# Substitutions in an antibody Fv against a TfoX/Sxy family protein

The target is a TfoX/Sxy family protein from Algiphilus sp.: MNADLQFAQLVADQLSEWAPIRPRRMFGGVGLFREGRMFALVYDGALYFKCNAQNAAAFDAVQAPAFCYHRQGRTIALSYRQAPEAAIDDADDLRGWADHAWRAALSKSHDTN

The starting Fv, with heavy (HC) and light (LC) chains each numbered sequentially: VH: QVQLVQSGAEVKKPGASVKVSCKASGYTFILHAINWVRQATGQGLEWMGGMLPVFDKTGYAQKFQGRVTMTTNTAISTAYMELSSLRSEDTAVYYCVRAGSFLTDSEGPFALDPWGQGTLVTVSS VL: QSVLTQPPSASGTPGQRVTISCSGSSSNIGYYVVSWYQQLPGTAPKLLIYSNNKRASGVPDRFSGSKSGTSASLAIGGLQSEDEADYYCAAADGTFDSEWVFGGGTRLTVL

Predicted starting complex, target first:
């Protein structure tokens, strides 16, 4: 059984009072979906929440690392921020972060790359 | 503009392999999965699999597991689909198509746009 | 056999409203968002509708989508002769890693 999938299921269970959450395997990561929309990602043992301009300050305030990809000596930061470790153990805190990510997931992104 | 341009038509004998290329432009190549979808003449669309370059990972349709390999060369923004042990029923138009990026788009990977122009692969003896 | 079920054909006259259905299951349409594709003869499919009901760029507002339970619907109002095409629904499916499933397609004839 995949360790990231097990972790994603624990997170979904912690969020069950907030919403029905479905984990889904996504090219080596595990996406967390609410109402068919992805708001969080579990990758390589860490939980990441969707981030946008509206919620970035909350993550900056706790110095949450961005999910990054390293390519040819360059670091590319993706639109996900690592959940504070303390939030994983506190269902109320976790729901607060999840709600920030959900609002970001509902925002329309720009249409083109 | 976002474009996917595929390699030209192929004629193959049963038992051979085919490798179709798909050159992408106009977007951040590594952040979007490239999916491969085929369509036999007069038939519907059939998902074969996808590859997400940033994770260097694939997901293959169960029907094609063991016969298909999907790869990319990120330096030239090109995706490849190789199908081996070809049979006459593999005769189809093969499309590459970009999925929406769950890493950058709020809607995740649930829109397929744009599509390549298609590559006809004919398998005949 | 497609995973999503569509009627194989539909027809209408110019100016009419036509609806194309798409039936799935709890592992796909029942949970994940639906997209719709138009395929004109001899061409690649083109995205019409994503996220159940949002139109792709450049798609006229006479095209609309909806979803209820495990079913989805594409509606085309003010039918025009250039709407004659094949139409496909699609969704993610949660059964396997990164899976997409398609409807069998509906051939729309404009009389």
């Amino acid at each position: 059984m995949n360790a990231d999938l097990q972790f994603a299921q624990l997170v979904a269970d912690q969020l069950s009072e907030w919403a029905p959450i479905r984990p889904r395997r996504m090219f080596g990561g595990v996406g967390l979906f609410r109402e068919g929309r992805m708001f969080a990602l579990v990758y390589d043992g860490a939980l990441y929440f969707k981030c946008n301009a509206q919620n970035a300050a909350a993550f900056d305030a706790v110095q949450a690392p961005a999910f990054c990809y390293h390519r040819q000596g360059r670091t590319i930061a993706l639109s996900y921020r690592q959940a504070p470790e303390a939030a994983i153990d506190d269902a109320d805190d976790l729901r607060g972060w999840a709600d920030h990510a959900w609002r970001a997931a509902l925002s329309k992104s720009h249409d083109t790359n | 503009q976002v474009q996917l341009v595929q390699s030209g038509a192929e004629v193959k004998k049963p038992g051979a392999s085919v490798k179709v290329s798909c050159k992408a432009s106009g977007y951040t190549f590594i952040l979007h999965a490239i999916n491969w979808v085929r369509q036999a003449t007069g038939q519907g669309l059939e998902w074969m699999g996808g590859m997400l370059p940033v994770f260097d990972k694939t997901g293959y349709a169960q029907k094609f597991q063991g016969r298909v390999t999907m790869t990319t060369n990120t330096a030239i923004s090109t995706a490849y689909m190789e199908l081996s042990s070809l049979r006459s029923e593999d005769t189809a138009v093969y499309y590459c198509v970009r999925a929406g990026s769950f890493l950058t788009d709020s809607e995740g990977p649930f829109a397929l746009d744009p599509w390549g122009q298609g590559t006809l692969v004919t398998v005949s003896s | 056999q497609s995973v999503l079920t569509q009627p194989p054909s539909a027809s209408g006259t110019p100016g009419q409203r036509v609806t194309i259905s798409c039936s799935g299951s709890s592992s796909n349409i029942g949970y994940y968002v639906v997209s719709w594709y138009q395929q004109l003869p001899g061409t690649a499919p083109k995205l019409l509708i994503y996220s159940n009901n949002k139109r792709a760029s450049g798609v006229p507002d006479r095209f609309s989508g909806s979803k209820s339970g495990t079913s989805a619907s594409l509606a085309i109002g003010g039918l025009q002769s250039e709407d004659e095409a094949d139409y496909y629904c699609a969704a993610a499916d949660g059964t396997f890693d990164s899976e997409w499933v398609f409807g069998g397609g509906t051939r729309l004839t404009v009389l």

All structures and binding effects here are model predictions, and experiments might show otherwise.

## HC Gly26Pro and HC Phe102Leu

By the model's reckoning, the variant with proline in place of HC Gly26 and leucine in place of HC Phe102 binds more weakly than the starting design. The phenylalanine, in CDR-H3, lies against target Met26 and Met38 and makes a backbone hydrogen bond to target Tyr80. Leucine keeps only Met26, which suggests that the ring better spans the two methionines. HC position 26 has no lasting contact either way, though proline could distort its loop.

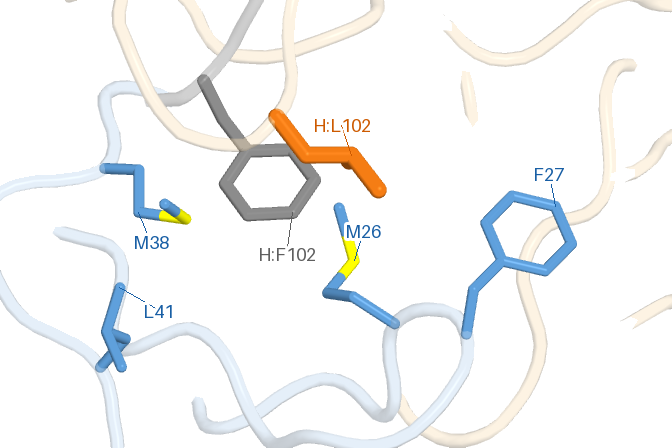
Leucine in place of HC Phe102, with the old side chain gray, the new one orange, and target Met26, Phe27, Met38 and Leu41 blue. Here and below, any dashes link polar atoms that lie close in one sampled model; the discussion ignores those that don't recur across predictions.

## HC Ser106Glu, HC Phe110Pro and LC Val33Glu

With glutamate in place of HC Ser106, proline in place of HC Phe110 and glutamate in place of LC Val33, predicted binding is essentially unchanged. Proline gives up the ring's contact with target Phe33, while the glutamates replace residues that only graze the target. The contacts do not explain why the lost packing costs so little. The starting sequence remains the working design.

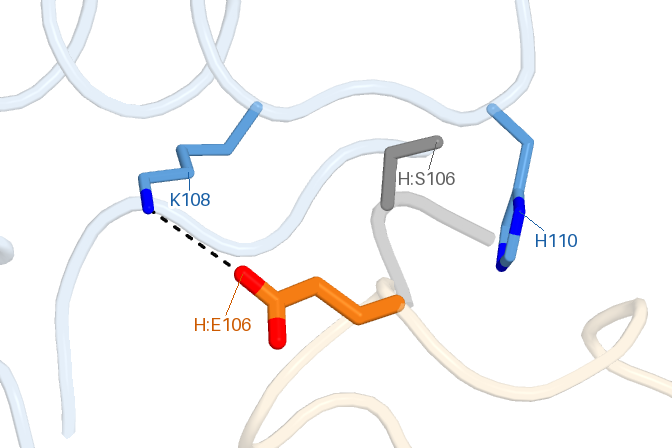
Glutamate in place of HC Ser106 near target Lys108 and His110, with the old binder laid onto the new pose.

## HC Ala99Asp and HC Glu107Ser

Putting aspartate in place of HC Ala99 and serine in place of HC Glu107 strengthens predicted binding. Neither original CDR-H3 residue holds the target. The aspartate now forms a salt bridge with target Arg24, and the serine brushes target Arg37, Ala105 and Ser107. The charge pair is an attractive explanation, but the two substitutions are not tested apart. Both enter the working design.

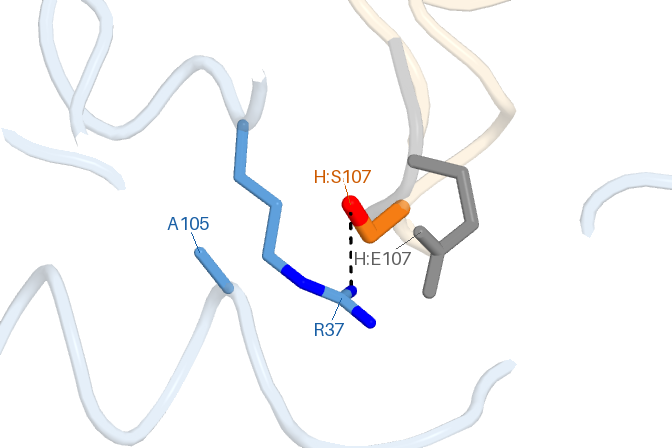
Serine in place of HC Glu107, with target Arg37 and Ala105.

## LC Asp97Tyr and LC Ser98Thr

What tyrosine in place of LC Asp97 and threonine in place of LC Ser98 produce is much weaker predicted binding. In the working design, this CDR-L3 aspartate rests against target Arg25, while the serine hydrogen-bonds to the backbone of target Arg25 and Phe27. The variant cannot be placed reliably, perhaps because such a close approach leaves little room for larger side chains.

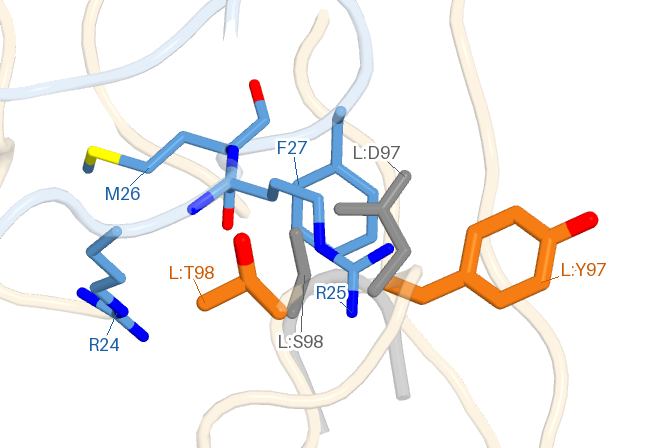
Tyrosine and threonine in place of LC Asp97 and Ser98, laid onto the earlier pose beside target Arg24 through Phe27.

## HC Tyr27Thr, HC Gly50Asp and HC Ser106Arg

With threonine in place of HC Tyr27, aspartate in place of HC Gly50 and arginine in place of HC Ser106, the modelled complex is far less stable. Beforehand, the tyrosine has no persistent contact, the glycine just reaches target Phe27, and the serine's backbone bonds to target Ser109. A carboxylate beside the Phe27 ring could be costly, but there is no trustworthy pose to check.

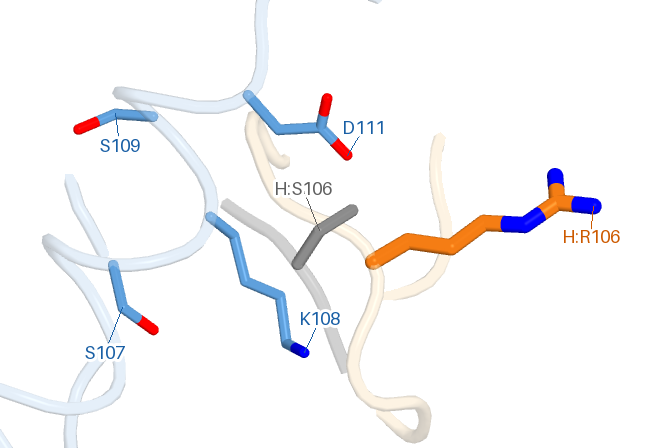
Arginine in place of HC Ser106, with target Ser107, Lys108, Ser109 and Asp111.

## HC Gly50Met and HC Ser106Lys

The model rates the variant with methionine in place of HC Gly50 and lysine in place of HC Ser106 a far weaker binder than the working design. Methionine reaches target Phe27, but HC Ala33 and HC Leu52 lose their hold on that ring, and lysine loses the bond to target Ser109. Glycine may leave space that Phe27 needs. However, both variants that replace it also put a positive charge at HC position 106, so either change could be responsible.

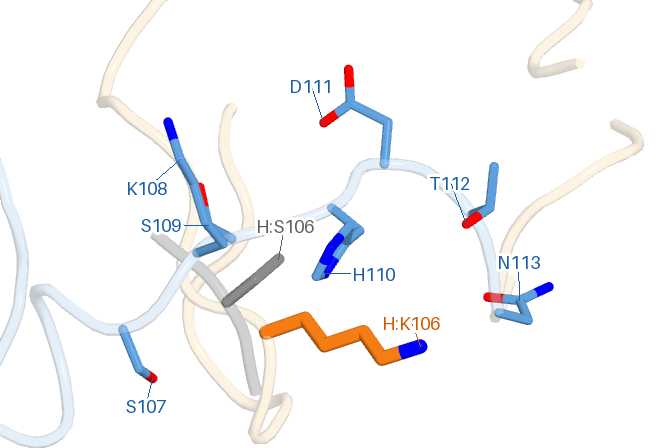
Lysine in place of HC Ser106, with target Ser107 through Asn113.

## HC Leu52Trp, HC Phe55Leu and HC Asp105Gly

For tryptophan in place of HC Leu52, leucine in place of HC Phe55 and glycine in place of HC Asp105, the prediction is greatly weakened binding. The original leucine touches target Phe27, the phenylalanine sits among target Gly28, Leu41, Tyr43 and Phe67, and the aspartate hydrogen-bonds to target Lys50, Ser79 and Ser109. No dependable pose emerges, plausibly because a fitted hydrophobic surface and a polar anchor are disturbed together.

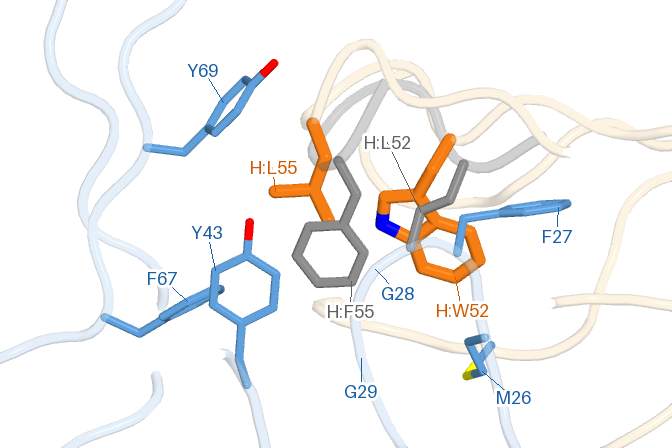
Tryptophan and leucine in place of HC Leu52 and Phe55, near target Phe27, Tyr43, Phe67 and Tyr69.

## HC Ser107Glu and LC Ser98Trp

Restoring glutamate in place of HC Ser107, with tryptophan in place of LC Ser98, sharply weakens computed binding. The glutamate loses the serine's light contacts. Tryptophan lies against target Met26 and Phe33 instead of Phe27, the Fv shifts, and the salt bridge from HC Asp99 to target Arg24 disappears. As with threonine, the result is consistent with LC position 98 needing to stay small.

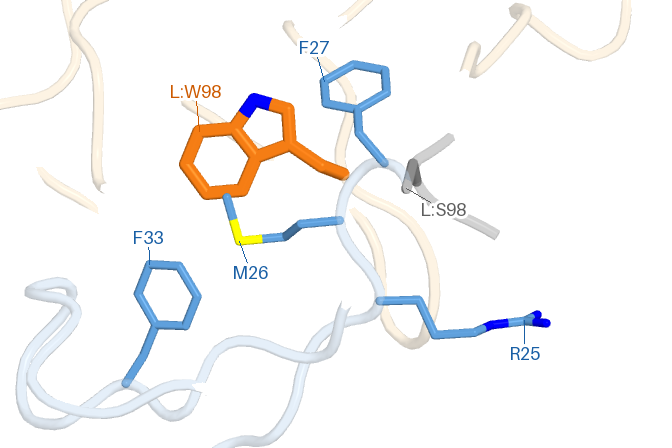
Tryptophan in place of LC Ser98, with target Arg25, Met26, Phe27 and Phe33.

## HC Val54Glu and HC Phe55Val

Glutamate in place of HC Val54 and valine in place of HC Phe55 produce much weaker binding in the model. The original CDR-H2 pair covers a largely aromatic patch, with valine on target Tyr69 and phenylalanine reaching target Tyr43 and Phe67. The variant's placement is uncertain, but adding a charge and removing a ring would be expected to suit that surface poorly.

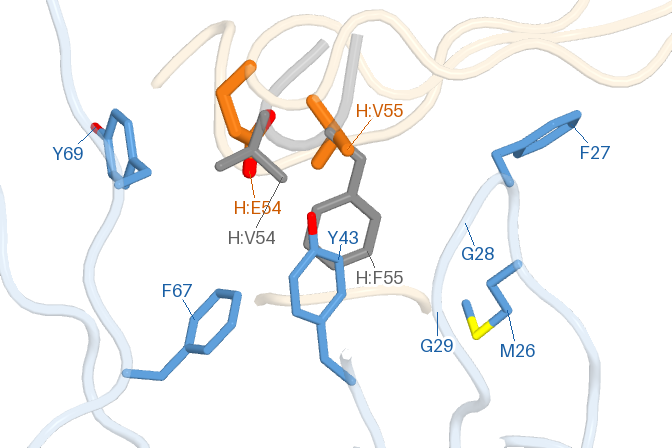
Glutamate and valine in place of HC Val54 and Phe55, laid onto the earlier pose near target Tyr43, Phe67 and Tyr69.

## HC Phe55Thr, HC Asp99Asn and LC Ser51Arg

With threonine in place of HC Phe55, asparagine in place of HC Asp99 and arginine in place of LC Ser51, the predicted complex is far less stable. The pose moves, and threonine meets only target Tyr69 instead of the phenylalanine's broad patch. Neutral asparagine loses the salt bridge to target Arg24, while the new arginine, like the serine before it, merely skims the target. Either of the first two losses could matter.

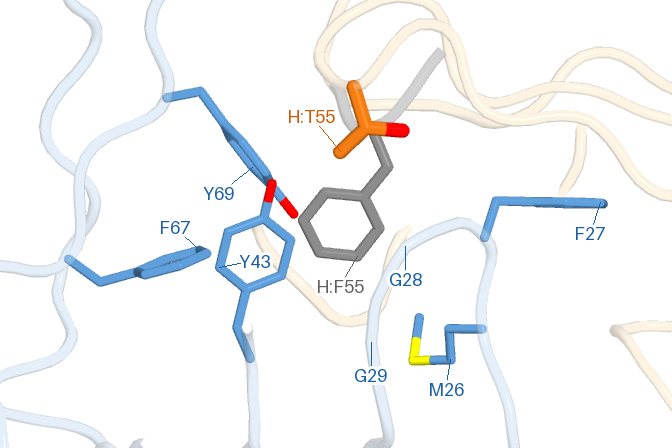
Threonine in place of HC Phe55, near target Gly28, Tyr43, Phe67 and Tyr69.

## HC Tyr27Phe and HC Lys57Phe

By the model's estimate, phenylalanine in place of both HC Tyr27 and HC Lys57 makes a far weaker binder. HC position 27 still has no settled contact. The lysine leans on target Phe27 alone, whereas its replacement spreads over target Met26 through Gly29 and Tyr43. The Fv shifts and HC Phe55 loses target Gly28 and Tyr43, so the new ring may be competing with its neighbour for the same surface.

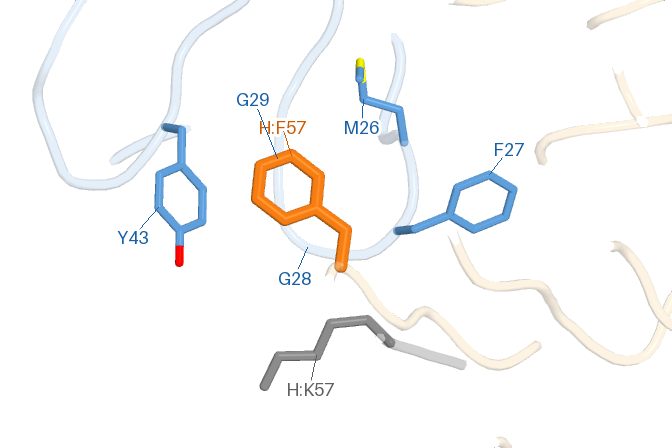
Phenylalanine in place of HC Lys57, with target Met26 through Gly29 and Tyr43.

## HC Ile30Thr and LC Gly94Tyr

For threonine in place of HC Ile30 and tyrosine in place of LC Gly94, the prediction is improved binding. Threonine gives up the isoleucine's packing against target Tyr69. The tyrosine makes a backbone hydrogen bond to target Arg25, which glycine only grazes. Replacing a flexible glycine may steady CDR-L3, although its share of the gain is not isolated. Both substitutions are carried forward.

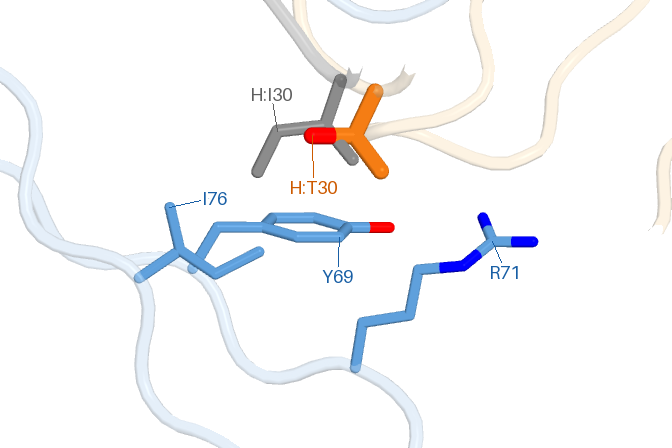
Threonine in place of HC Ile30, with target Tyr69, Arg71 and Ile76.

## HC Lys57His, LC Tyr31Arg and LC Ala92Leu

Introducing histidine in place of HC Lys57, arginine in place of LC Tyr31 and leucine in place of LC Ala92 greatly weakens predicted binding. The original residues meet target Phe27, Arg22 and, faintly, Arg24, respectively. Arginine might repel target Arg22 and leucine might crowd target Arg24, but without a reliable pose both ideas are conjecture.

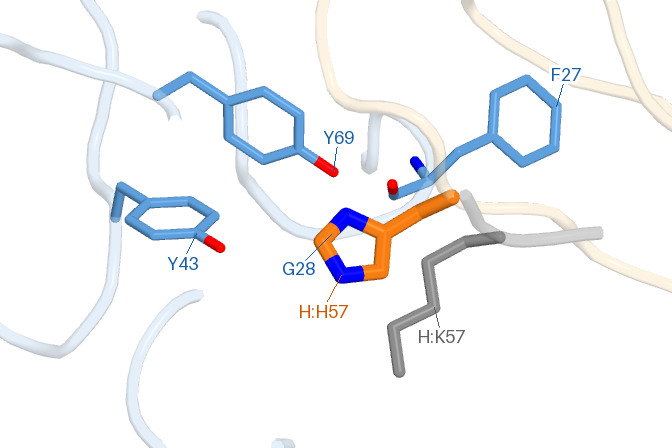
Histidine in place of HC Lys57, with target Phe27, Gly28, Tyr43 and Tyr69.

## HC Tyr27Glu, HC Asp105Glu and HC Phe110Leu

Glutamate in place of both HC Tyr27 and HC Asp105, with leucine in place of HC Phe110, produces tighter predicted binding. Leucine preserves the packing against target Arg24, Phe33 and Gly36 and adds a backbone-to-backbone hydrogen bond with Gly36, perhaps because a smaller side chain lets the loop settle closer. HC Glu105 reaches target Ser79, whereas the aspartate by now has no stable contact. HC position 27 remains unengaged. All three join the working design, their separate contributions unknown.

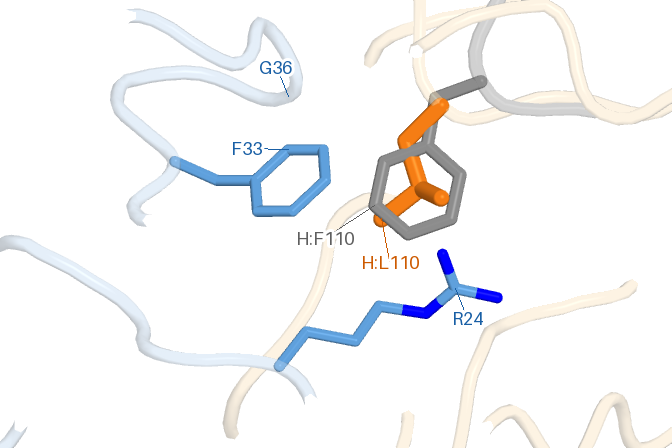
Leucine in place of HC Phe110, with target Arg24, Phe33 and Gly36.

## HC Ser101Asn and LC Tyr31Phe

With asparagine in place of HC Ser101 and phenylalanine in place of LC Tyr31, the modelled complex is about equally stable. Neither residue at HC position 101 holds the target here. Phenylalanine keeps the tyrosine's packing and backbone bond with target Arg22 and also touches target Pro23, suggesting that the hydroxyl is dispensable. The working design stays as it is.

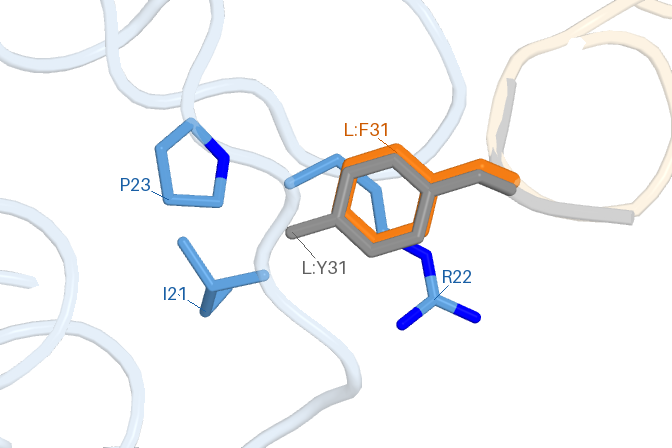
Phenylalanine in place of LC Tyr31, with target Ile21, Arg22 and Pro23.

## The resulting design and what the target wants

The best design carries HC Glu27, Thr30, Asp99, Glu105, Ser107 and Leu110 together with LC Tyr94, and is predicted to bind far better than the start: VH: QVQLVQSGAEVKKPGASVKVSCKASGETFTLHAINWVRQATGQGLEWMGGMLPVFDKTGYAQKFQGRVTMTTNTAISTAYMELSSLRSEDTAVYYCVRDGSFLTESSGPLALDPWGQGTLVTVSS VL: QSVLTQPPSASGTPGQRVTISCSGSSSNIGYYVVSWYQQLPGTAPKLLIYSNNKRASGVPDRFSGSKSGTSASLAIGGLQSEDEADYYCAAADYTFDSEWVFGGGTRLTVL

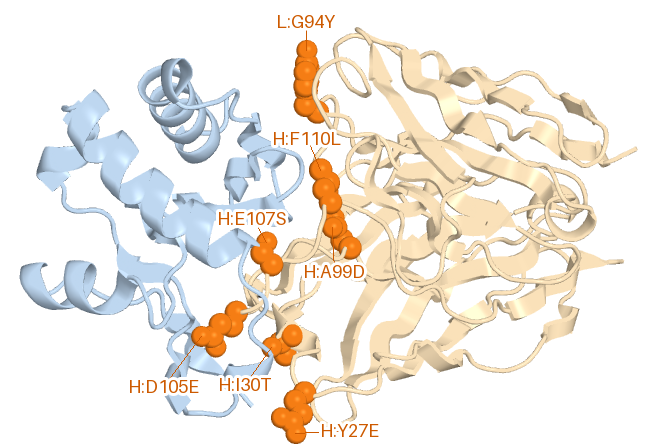
The final complex, with the target pale blue, the binder pale orange, and side chains that differ from the start as orange spheres.

The predictions favor enclosing target Phe27 with HC Ala33, Leu52 and Lys57, while small polar residues at LC positions 97 and 98 bond to its backbone. They favor hydrophobic HC Val54 and aromatic HC Phe55 over target Tyr69, Tyr43 and Phe67, with HC Phe102 on target Met26 and HC Leu103 on target Leu78 and Tyr80. Target Arg24 appears best served by an acid at HC position 99 and a hydrophobic neighbour such as HC Leu110, and target Arg22 by an aromatic ring at LC position 31. Serine at HC position 107 and the backbone of LC Tyr94 add hydrogen bonds.

Because every variant combines substitutions, the warnings are inferences. The predictions argue against shrinking HC Phe55, enlarging LC Ser98, filling the space at HC Gly50, putting a ring at HC position 57 or placing a positive charge at HC position 106. They also disfavor new contacts that come at the expense of existing packing around target Phe27.